Engineer: The target is a sulfurtransferase from Chromatiaceae: MFTTTTELAGRTLEFNKAGYLVSFDDWDREIAQALASQEGLALTERHWKVIEFLRAYYRIHEIPPSPRVIIQAIGQELSVYGPYTRKHLEALFLNGGCKQACRIAGLPRAYCQFC

The starting nanobody, numbered sequentially along its chain, is: EVQLVESGGGLVQPGRSLTLSCAASGFTVSTSFMGWYRQAPGKQRELVAAILFGFTLAADSVKGRFTISRDNAKNSIYLQMNSLRPEDTALYYCAKSDLLRSGSRGRGEYLYWGQGTQVTVSS

The predicted pose of the binder on its target:
């Protein structure tokens, strides 16, 4: 099992080869902002709603939710104008979609390999 | 200041039901990540059910038996526990999640806790 140790936000953290945080509990808001900043993403209220849902879901089920699950659960809360779609959700995390969302949320993996 | 007050615990026979209540103050439950955790003797505290916006989650061990709900007018959440089993015996805590920095040791999000209410399922 290969991991990389990285200093982020003044802390030393361990990441797997795919760039996911190894320890689910070694995450906080500051780490999320640092990860997003490395990818050129400014986290908005909508981003934080997705991040919070991802962490709650993973904490209960120990698997990441699919995009469909995310939209069913919080799509109305993310919507400004009309129904929220998969394309809107993926556009929210412009540099990798669900994989980027899972990395920033500190999950140890994404739902699918090719999100 | 955030305060959470649990109530409704007690001693019940297997197969019976209980409803736990959590009255919140200092914040609005309708826009917060709220959950019920439990801790059995000698075990780690575990998340049992959560409510976030209009969506609810339940641990597999209680799915179909426990239902979390919210009353926004009373600023409260509830846990309806049906078909109780001896393994549900635990101290049950209401919790509010905050994604602010944990402040120490790289732990996850910060949780505000109530005092807990004891549920004992025994003959």
């Amino acid at each position: 099992m290969f991991t990389t140790t990285t200093e982020l936000a003044g802390r030393t953290l361990e990441f797997n080869k795919a760039g996911y945080l190894v320890s689910f509990d070694d995450w906080d808001r500051e780490i999320a902002q640092a990860l997003a900043s490395q990818e050129g993403l400014a986290l908005t209220e909508r981003h934080w709603k997705v991040i919070e849902f991802l962490r709650a879901y993973y904490r209960i089920h120990e698997i990441p939710p699919s995009p469909r699950v995310i939209i069913q659960a919080i799509g109305q809360e993310l919507s400004v104008y009309g129904p929220y779609t998969r394309k809107h959700l993926e556009a929210l995390f412009l540099n990798g979609g669900c994989k980027q969302a899972c990395r920033i949320a500190g999950l140890p993996r994404a739902y699918c390999q090719f999100c | 200041e955030v305060q959470l007050v649990e109530s409704g615990g007690g001693l019940v026979q297997p197969g019976r039901s209980l409803t736990l209540s959590c009255a919140a103050s200092g914040f609005t439950v309708s826009t917060s990540f709220m959950g019920w955790y439990r801790q059995a003797p000698g075990k780690q505290r575990e998340l049992v059910a959560a409510i976030l916006f209009g969506f609810t989650l339940a641990a597999d061990s209680v799915k179909g038996r426990f239902t979390i709900s919210r009353d926004n007018a009373k600023n409260s959440i509830y846990l309806q526990m049906n078909s109780l089993r001896p393994e549900d015996t635990a101290l049950y805590y209401c919790a509010k999640s905050d994604l602010l920095r944990s402040g120490s040791r790289g732990r996850g999000e910060y949780l505000y806790w109530g005092q807990g209410t004891q549920v004992t399922v025994s003959s």

Analyst: Every structure and effect on binding here is computed, not measured, and reflects how a structure prediction model judges the interface.

Engineer: What is your verdict on A50M in the binder: a help, a hindrance, or neither?

Analyst: A predicted hindrance. Binder Ala50, in CDR2, only grazes target Ile60, and with methionine there the nanobody cannot be placed reliably. The longer side chain may lack room. The starting sequence remains the baseline.

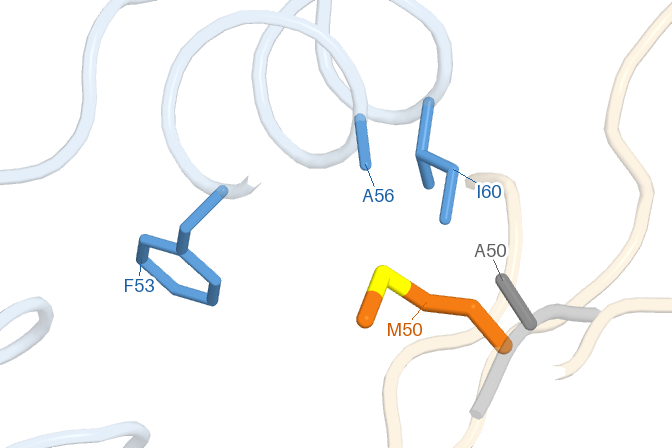
A50M near target Phe53, Ala56 and Ile60, with the old side chain gray, the new one orange and target residues blue. Throughout, dashed lines are the polar contacts of just the one model drawn; the discussion ignores those that don't recur across predictions.

Engineer: Is G106A a gain-of-affinity mutation?

Analyst: No, it reduces predicted affinity. Gly106 in CDR3 lightly brushes target Arg11, Asp25 and Asp26, while the mutant has no dependable pose. The loop may need glycine's backbone freedom.

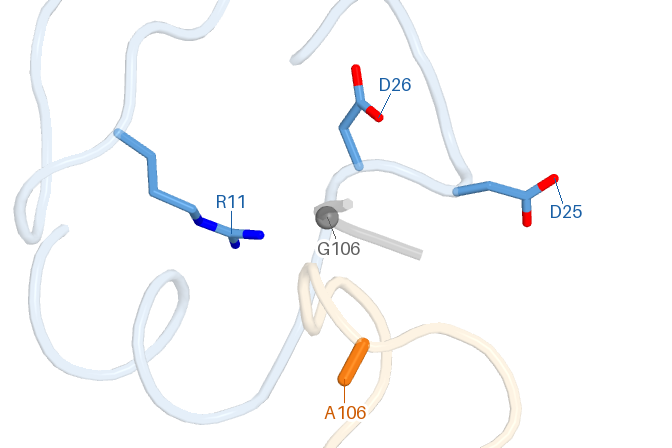
G106A laid onto the baseline pose, near target Arg11, Asp25 and Asp26.

Engineer: Would I regret ordering F53Y, F55Y and L99V together?

Analyst: No, predicted binding improves greatly, and this becomes the baseline. In CDR2, Tyr53 keeps the old phenylalanine's packing against target Ile74 and Glu77 but leaves Lys49. Binder Tyr55 stays on target Phe53, trades Ala73 for target Tyr57, and hydrogen-bonds to His61, something a phenylalanine side chain cannot do. In CDR3, Leu99 met only target Glu52, whereas Val99 also reaches Arg55 and Ala56.

Elsewhere, binder Phe33 gains target Ile60, binder Gly54 forms a backbone hydrogen bond with target Ala73, and binder Leu57 loses target Ala56. This mutant alone cannot apportion the credit.

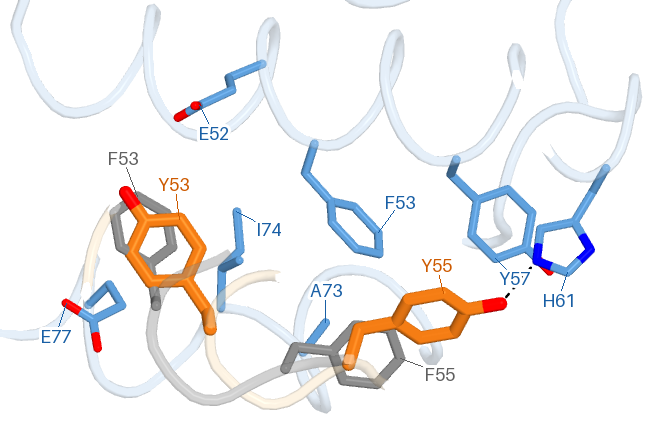
F53Y and F55Y, with target Phe53, Tyr57, His61, Ala73, Ile74 and Glu77.

Engineer: With Y53V, G54I and G108A, does the nanobody hold on as well as before?

Analyst: No, it is predicted to hold on far less well. In the baseline, binder Tyr53 rests on target Ile74 and Glu77, Gly54 bonds to target Ala73, and CDR3's Gly108 skims target Asp25. The mutant's placement is uncertain. Losing the ring is one possible cause, but the mutations are not separated.

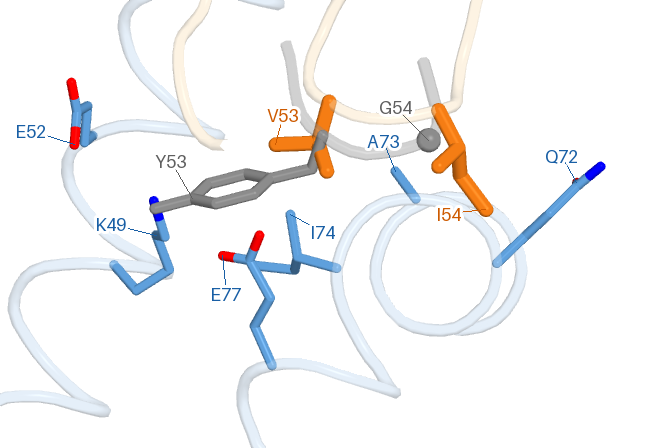
Y53V and G54I, with target Lys49, Ala73, Ile74 and Glu77.

Engineer: Is Y53F alone a help, a hindrance, or neither?

Analyst: A hindrance, by prediction. Binder Phe53 keeps target Ile74 and Glu77 and regains Lys49, but the hydrogen bonds from binder Gly54 to target Ala73 and binder Tyr55 to target His61 disappear. Binder Glu109 also stops packing against target Arg59. The hydroxyl evidently contributes, perhaps by influencing how CDR2 sits.

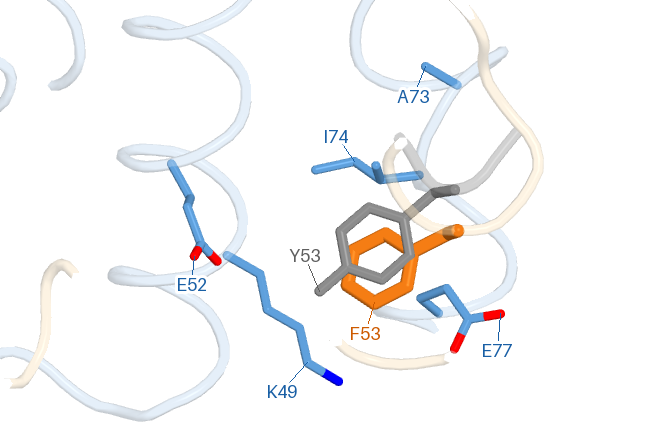
Y53F, with target Lys49, Ala73, Ile74 and Glu77.

Engineer: Do V99Q, L100G and R107G together raise affinity?

Analyst: No, computed affinity falls sharply. In the baseline's CDR3, Val99 lies against target Glu52, Arg55 and Ala56, Leu100 nestles among target Trp27, Arg29, Trp48 and Glu52, and Arg107 hardly meets target Asp25. No trustworthy pose emerges for the mutant. Lost hydrophobic packing is a plausible cause, though no single mutation can be blamed.

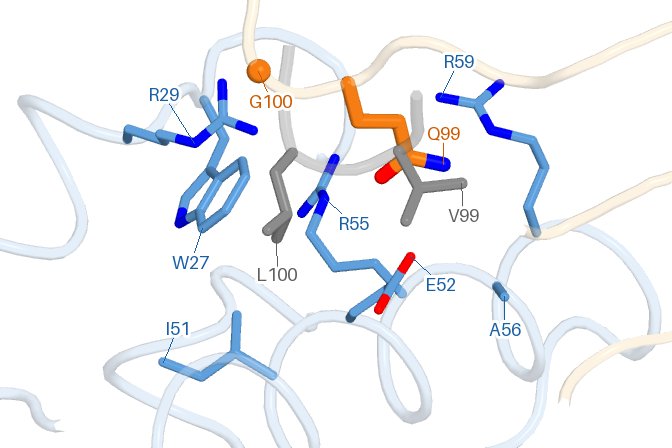
V99Q and L100G laid onto the baseline pose, with target Trp27, Arg29, Glu52, Arg55 and Ala56.

Engineer: Is a mutant with G54V, L57I and E109Q something I'd regret ordering?

Analyst: Not really; predicted binding is about the same, so the baseline stays. Binder Val54 packs against target Ala73 in place of glycine's backbone bond, and Ile57 covers target Ile60 as leucine does. In CDR3, Gln109 gives up glutamate's salt bridge and packing with target Arg59. Either those interactions matter little or the changes offset each other.

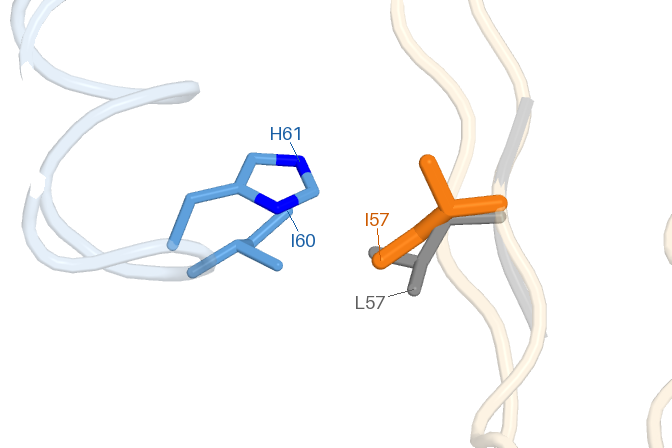
L57I, with target Ile60 and His61.

Engineer: Does the F33R mutant still grip the target as well?

Analyst: No, its modelled grip is much weaker. Phe33 in CDR1 covers target Ala56 and Ile60, and the arginine version finds no convincing placement. A charged group probably suits that nonpolar helical patch poorly.

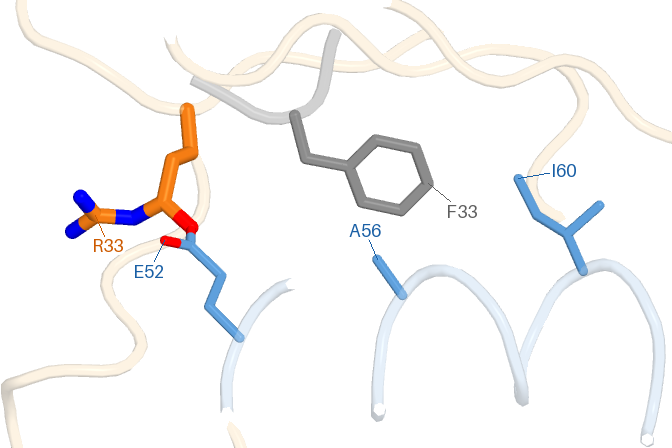
F33R, with target Glu52, Ala56 and Ile60.

Engineer: What's the verdict on Y53N?

Analyst: A large predicted hindrance. Binder Tyr53 lies across target Ile74 and Glu77; with asparagine, the binding pose is unresolved. Since phenylalanine costs less, I infer that the broad ring matters, and a small polar side chain cannot replace it.

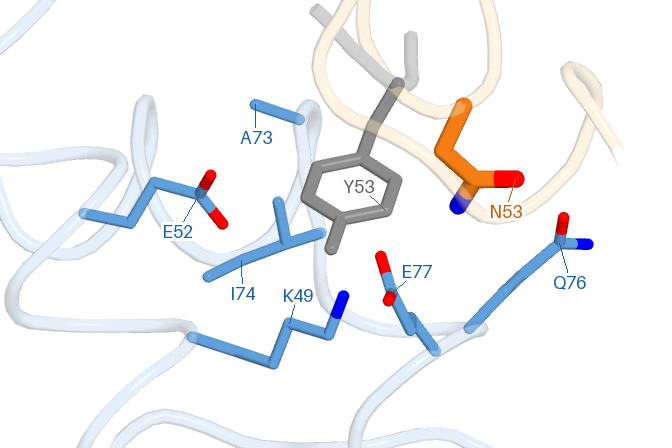
Y53N, with target Lys49, Ala73, Ile74 and Glu77.

Engineer: Is L100N a gain-of-affinity mutation?

Analyst: No, expected affinity drops. Binder Leu100 contacts target Trp27, Arg29, Trp48 and Glu52, but asparagine retains only Trp48. Binder Gly54 loses its bond to target Ala73 and Val99 leaves target Ala56, although Glu109 gains a salt bridge with target Arg55. The tryptophan-lined patch seems to prefer a hydrophobic partner to an amide.

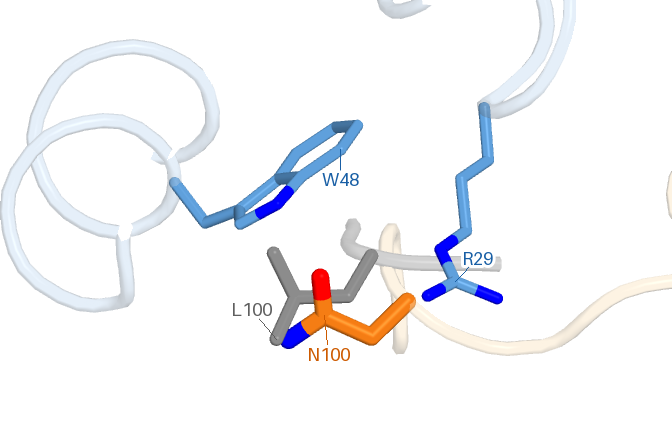
L100N, with the old binder laid onto the new pose beside target Arg29 and Trp48.

Engineer: Would I regret ordering E109D?

Analyst: Not really; computed binding is essentially unchanged. The shorter Asp109 keeps the salt bridge to target Arg59 without glutamate's packing. Binder Gly106 and Arg107 gain backbone hydrogen bonds to target Asp26 and Asp25, respectively, with no evident net benefit. The baseline keeps Glu109.

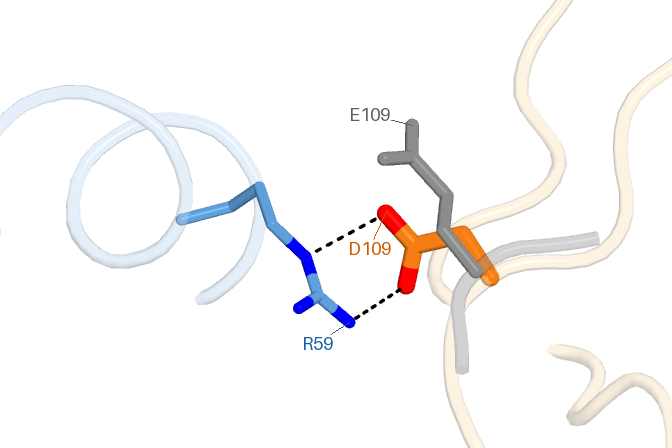
E109D, with target Arg59.

Engineer: Does the S102T mutant hold on as well as the baseline?

Analyst: No, less well in the prediction. Ser102 in CDR3 has no lasting contact with the target, and threonine merely brushes target Trp27. The contacts don't explain the loss.

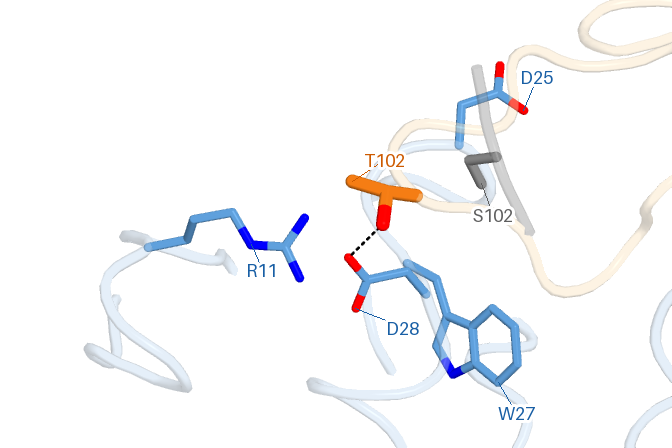
S102T, with target Arg11, Asp25, Trp27 and Asp28.

Engineer: Do V99N, L100Y and E109P together help, hinder, or neither?

Analyst: They hinder predicted binding severely. Binder Asn99 keeps target Glu52 but loses valine's Arg55 and Ala56 contacts. Tyr100 retains only target Arg29 from leucine's patch, and Pro109 scarcely reaches target Arg59, with no salt bridge. CDR3 packing thins at every mutated position, so the blame cannot be assigned to one.

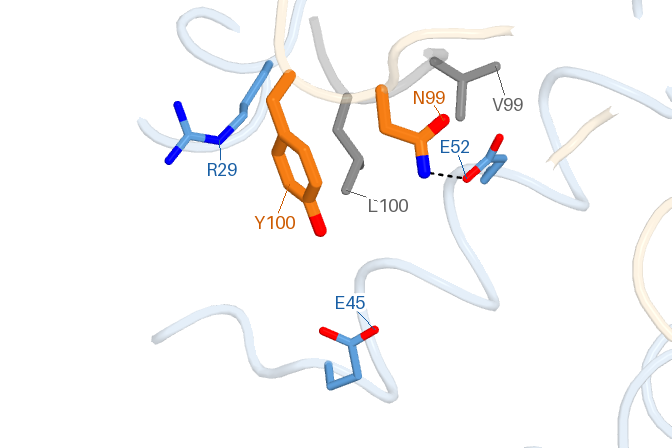
L100Y and V99N, with the old binder laid onto the new pose beside target Arg29, Glu45 and Glu52.

Engineer: Is the combination of R101L, S102R and R107W a gain in affinity?

Analyst: No, it is a large predicted loss. Within CDR3, Leu101 loses arginine's faint contact with target Arg29, and position 102 still has no stable partner. Trp107 lies against target Arg59, whereas arginine grazed target Asp25. Binder Tyr53 gains target Lys49, but binder Phe33, Val99 and Glu109 lose packing with target Ile60, Ala56 and Arg59, respectively. The altered loop may disturb the fit along that helix.

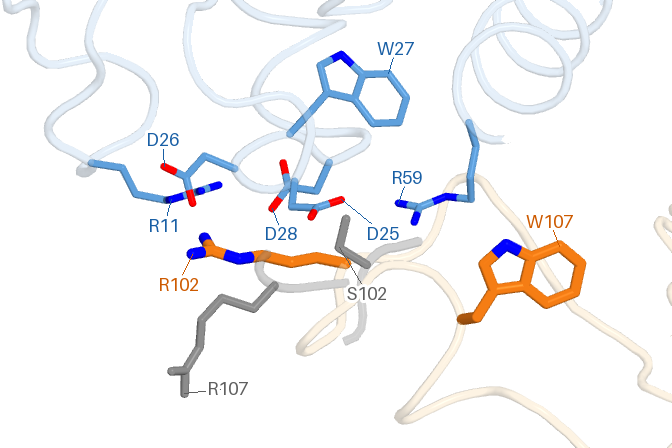
S102R and R107W, with target Arg11, Asp25, Trp27 and Arg59.

Engineer: Is L111D something I'd regret ordering?

Analyst: No, it improves predicted binding and joins the baseline. Leu111 in CDR3 makes no consistent contact, while aspartate forms a salt bridge with target Arg59, which binder Glu109 releases. Binder Leu57 also gains packing with target His61, Ser102 a hydrogen bond to target Arg55, and Arg107 a salt bridge with target Asp25. Position 111 may be the better place from which to offer Arg59 a negative charge.

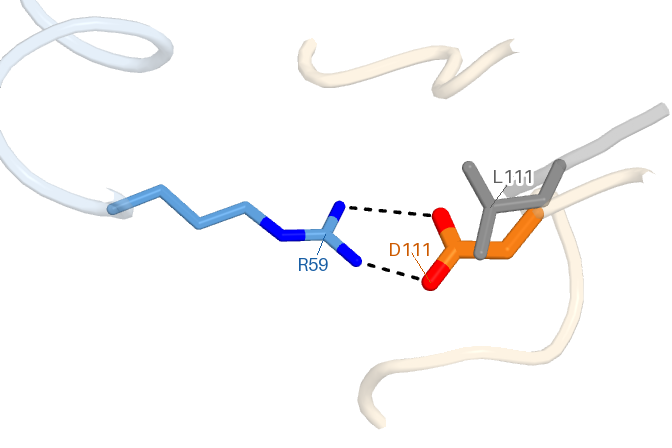
L111D, with target Arg59.

Engineer: Does the L57Y mutant still hold onto the target as well?

Analyst: Yes, and even better by prediction, so it becomes the baseline. Like leucine, this CDR2 tyrosine sits against target Ile60 and His61, and its flat ring may cover them more fully. The gain comes despite binder Ser102 losing its bond to target Arg55 and binder Arg105 approaching the similarly charged target Arg11.

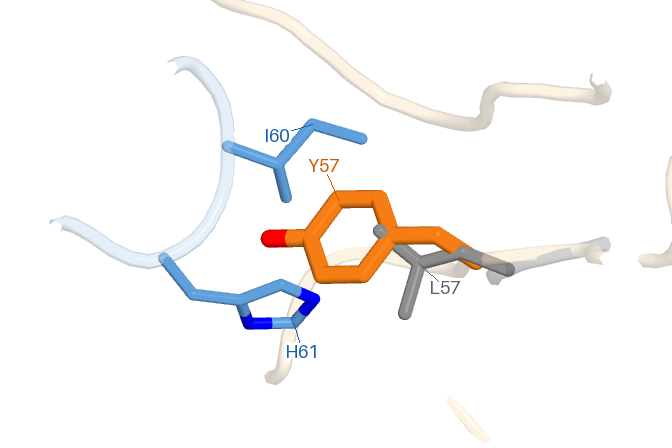
L57Y, with target Ile60 and His61.

Engineer: And your verdict on Y57F?

Analyst: Neither help nor hindrance, as modelled. Either ring contacts target Ile60 and His61, which suggests that the aromatic surface counts here and the hydroxyl is dispensable. The baseline keeps tyrosine.

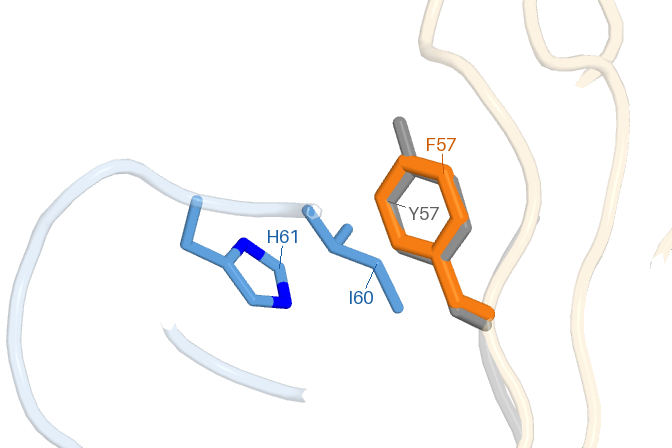
Y57F, with target Ile60 and His61.

Engineer: Is E109D a gain-of-affinity mutation on this baseline?

Analyst: No, predicted affinity is about the same, and Glu109 stays. With binder Asp111 engaging target Arg59, neither acid at binder position 109 touches the target consistently, so its length probably matters little.

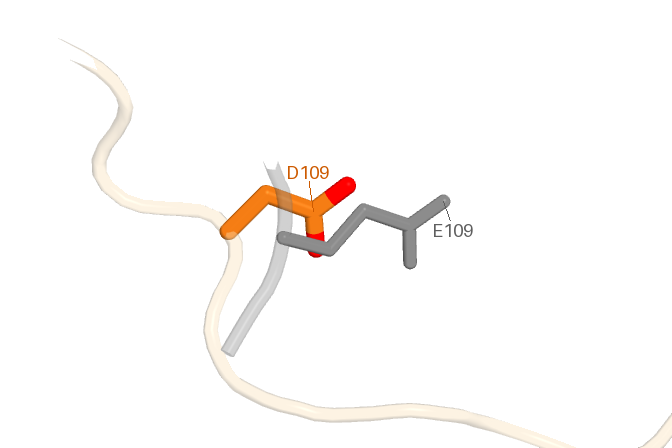
E109D, with no target residue close enough to be drawn.

Engineer: Would I regret ordering G103S?

Analyst: Not really; expected binding hardly moves, and the mutation is not kept. Gly103 in CDR3 has no regular partner, while serine makes a backbone hydrogen bond to target Asp28 and a hydrogen bond to Glu30. Binder Arg101 gains a backbone bond with target Arg29, and Arg105 no longer crowds target Arg11. These polar bonds may do little more than replace bonds to water.

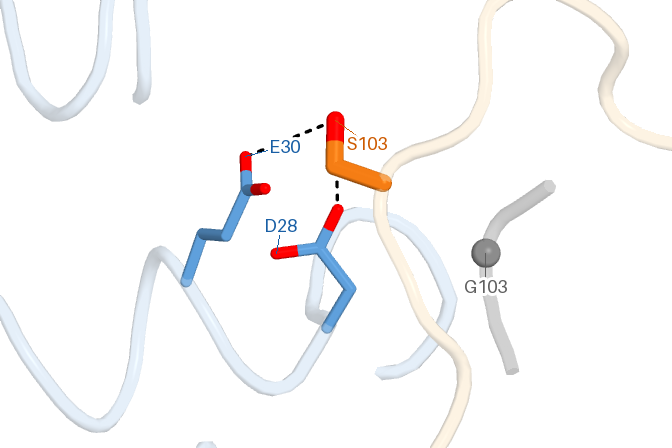
G103S, with the old binder laid onto the new pose beside target Asp28 and Glu30.

Engineer: Which design ranks best overall?

Analyst: The one carrying F53Y, F55Y, L57Y, L99V and L111D. Its interface is confidently modelled, and its predicted binding is far better than the start's.

Its sequence is: EVQLVESGGGLVQPGRSLTLSCAASGFTVSTSFMGWYRQAPGKQRELVAAILYGYTYAADSVKGRFTISRDNAKNSIYLQMNSLRPEDTALYYCAKSDVLRSGSRGRGEYDYWGQGTQVTVSS

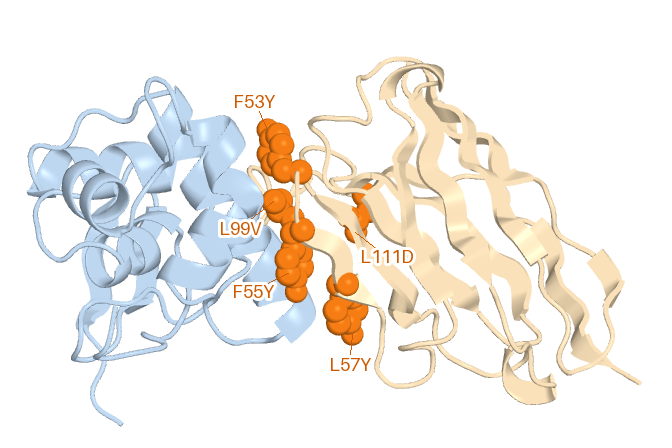
The whole final complex, with the target pale blue, the binder pale orange and side chains that differ from the start as orange spheres.

Engineer: What does this target want from a binder?

Analyst: The predictions favor aromatic side chains along the target's helices. That means binder Phe33 over target Ala56 and Ile60, binder Tyr53 against target Ile74 and Glu77, and tyrosine or phenylalanine at binder position 57 against target Ile60 and His61. In CDR3, they favor hydrophobic Leu100 beside target Trp27 and Trp48, and acidic Asp111 opposite target Arg59. Binder Tyr55, bonded to target His61, and compact Val99, against target Glu52, Arg55 and Ala56, belong to the favored set, although neither is tested alone.

They disfavor arginine at binder position 33, losing the hydroxyl or ring at 53, and a small polar residue at 100. Enlarging Ala50, Ser102 or Gly106 also fares worse in these mutants, despite their minimal contact. Binder position 109 accepts either acid, and extra hydrogen bonds around position 103 bring no predicted gain.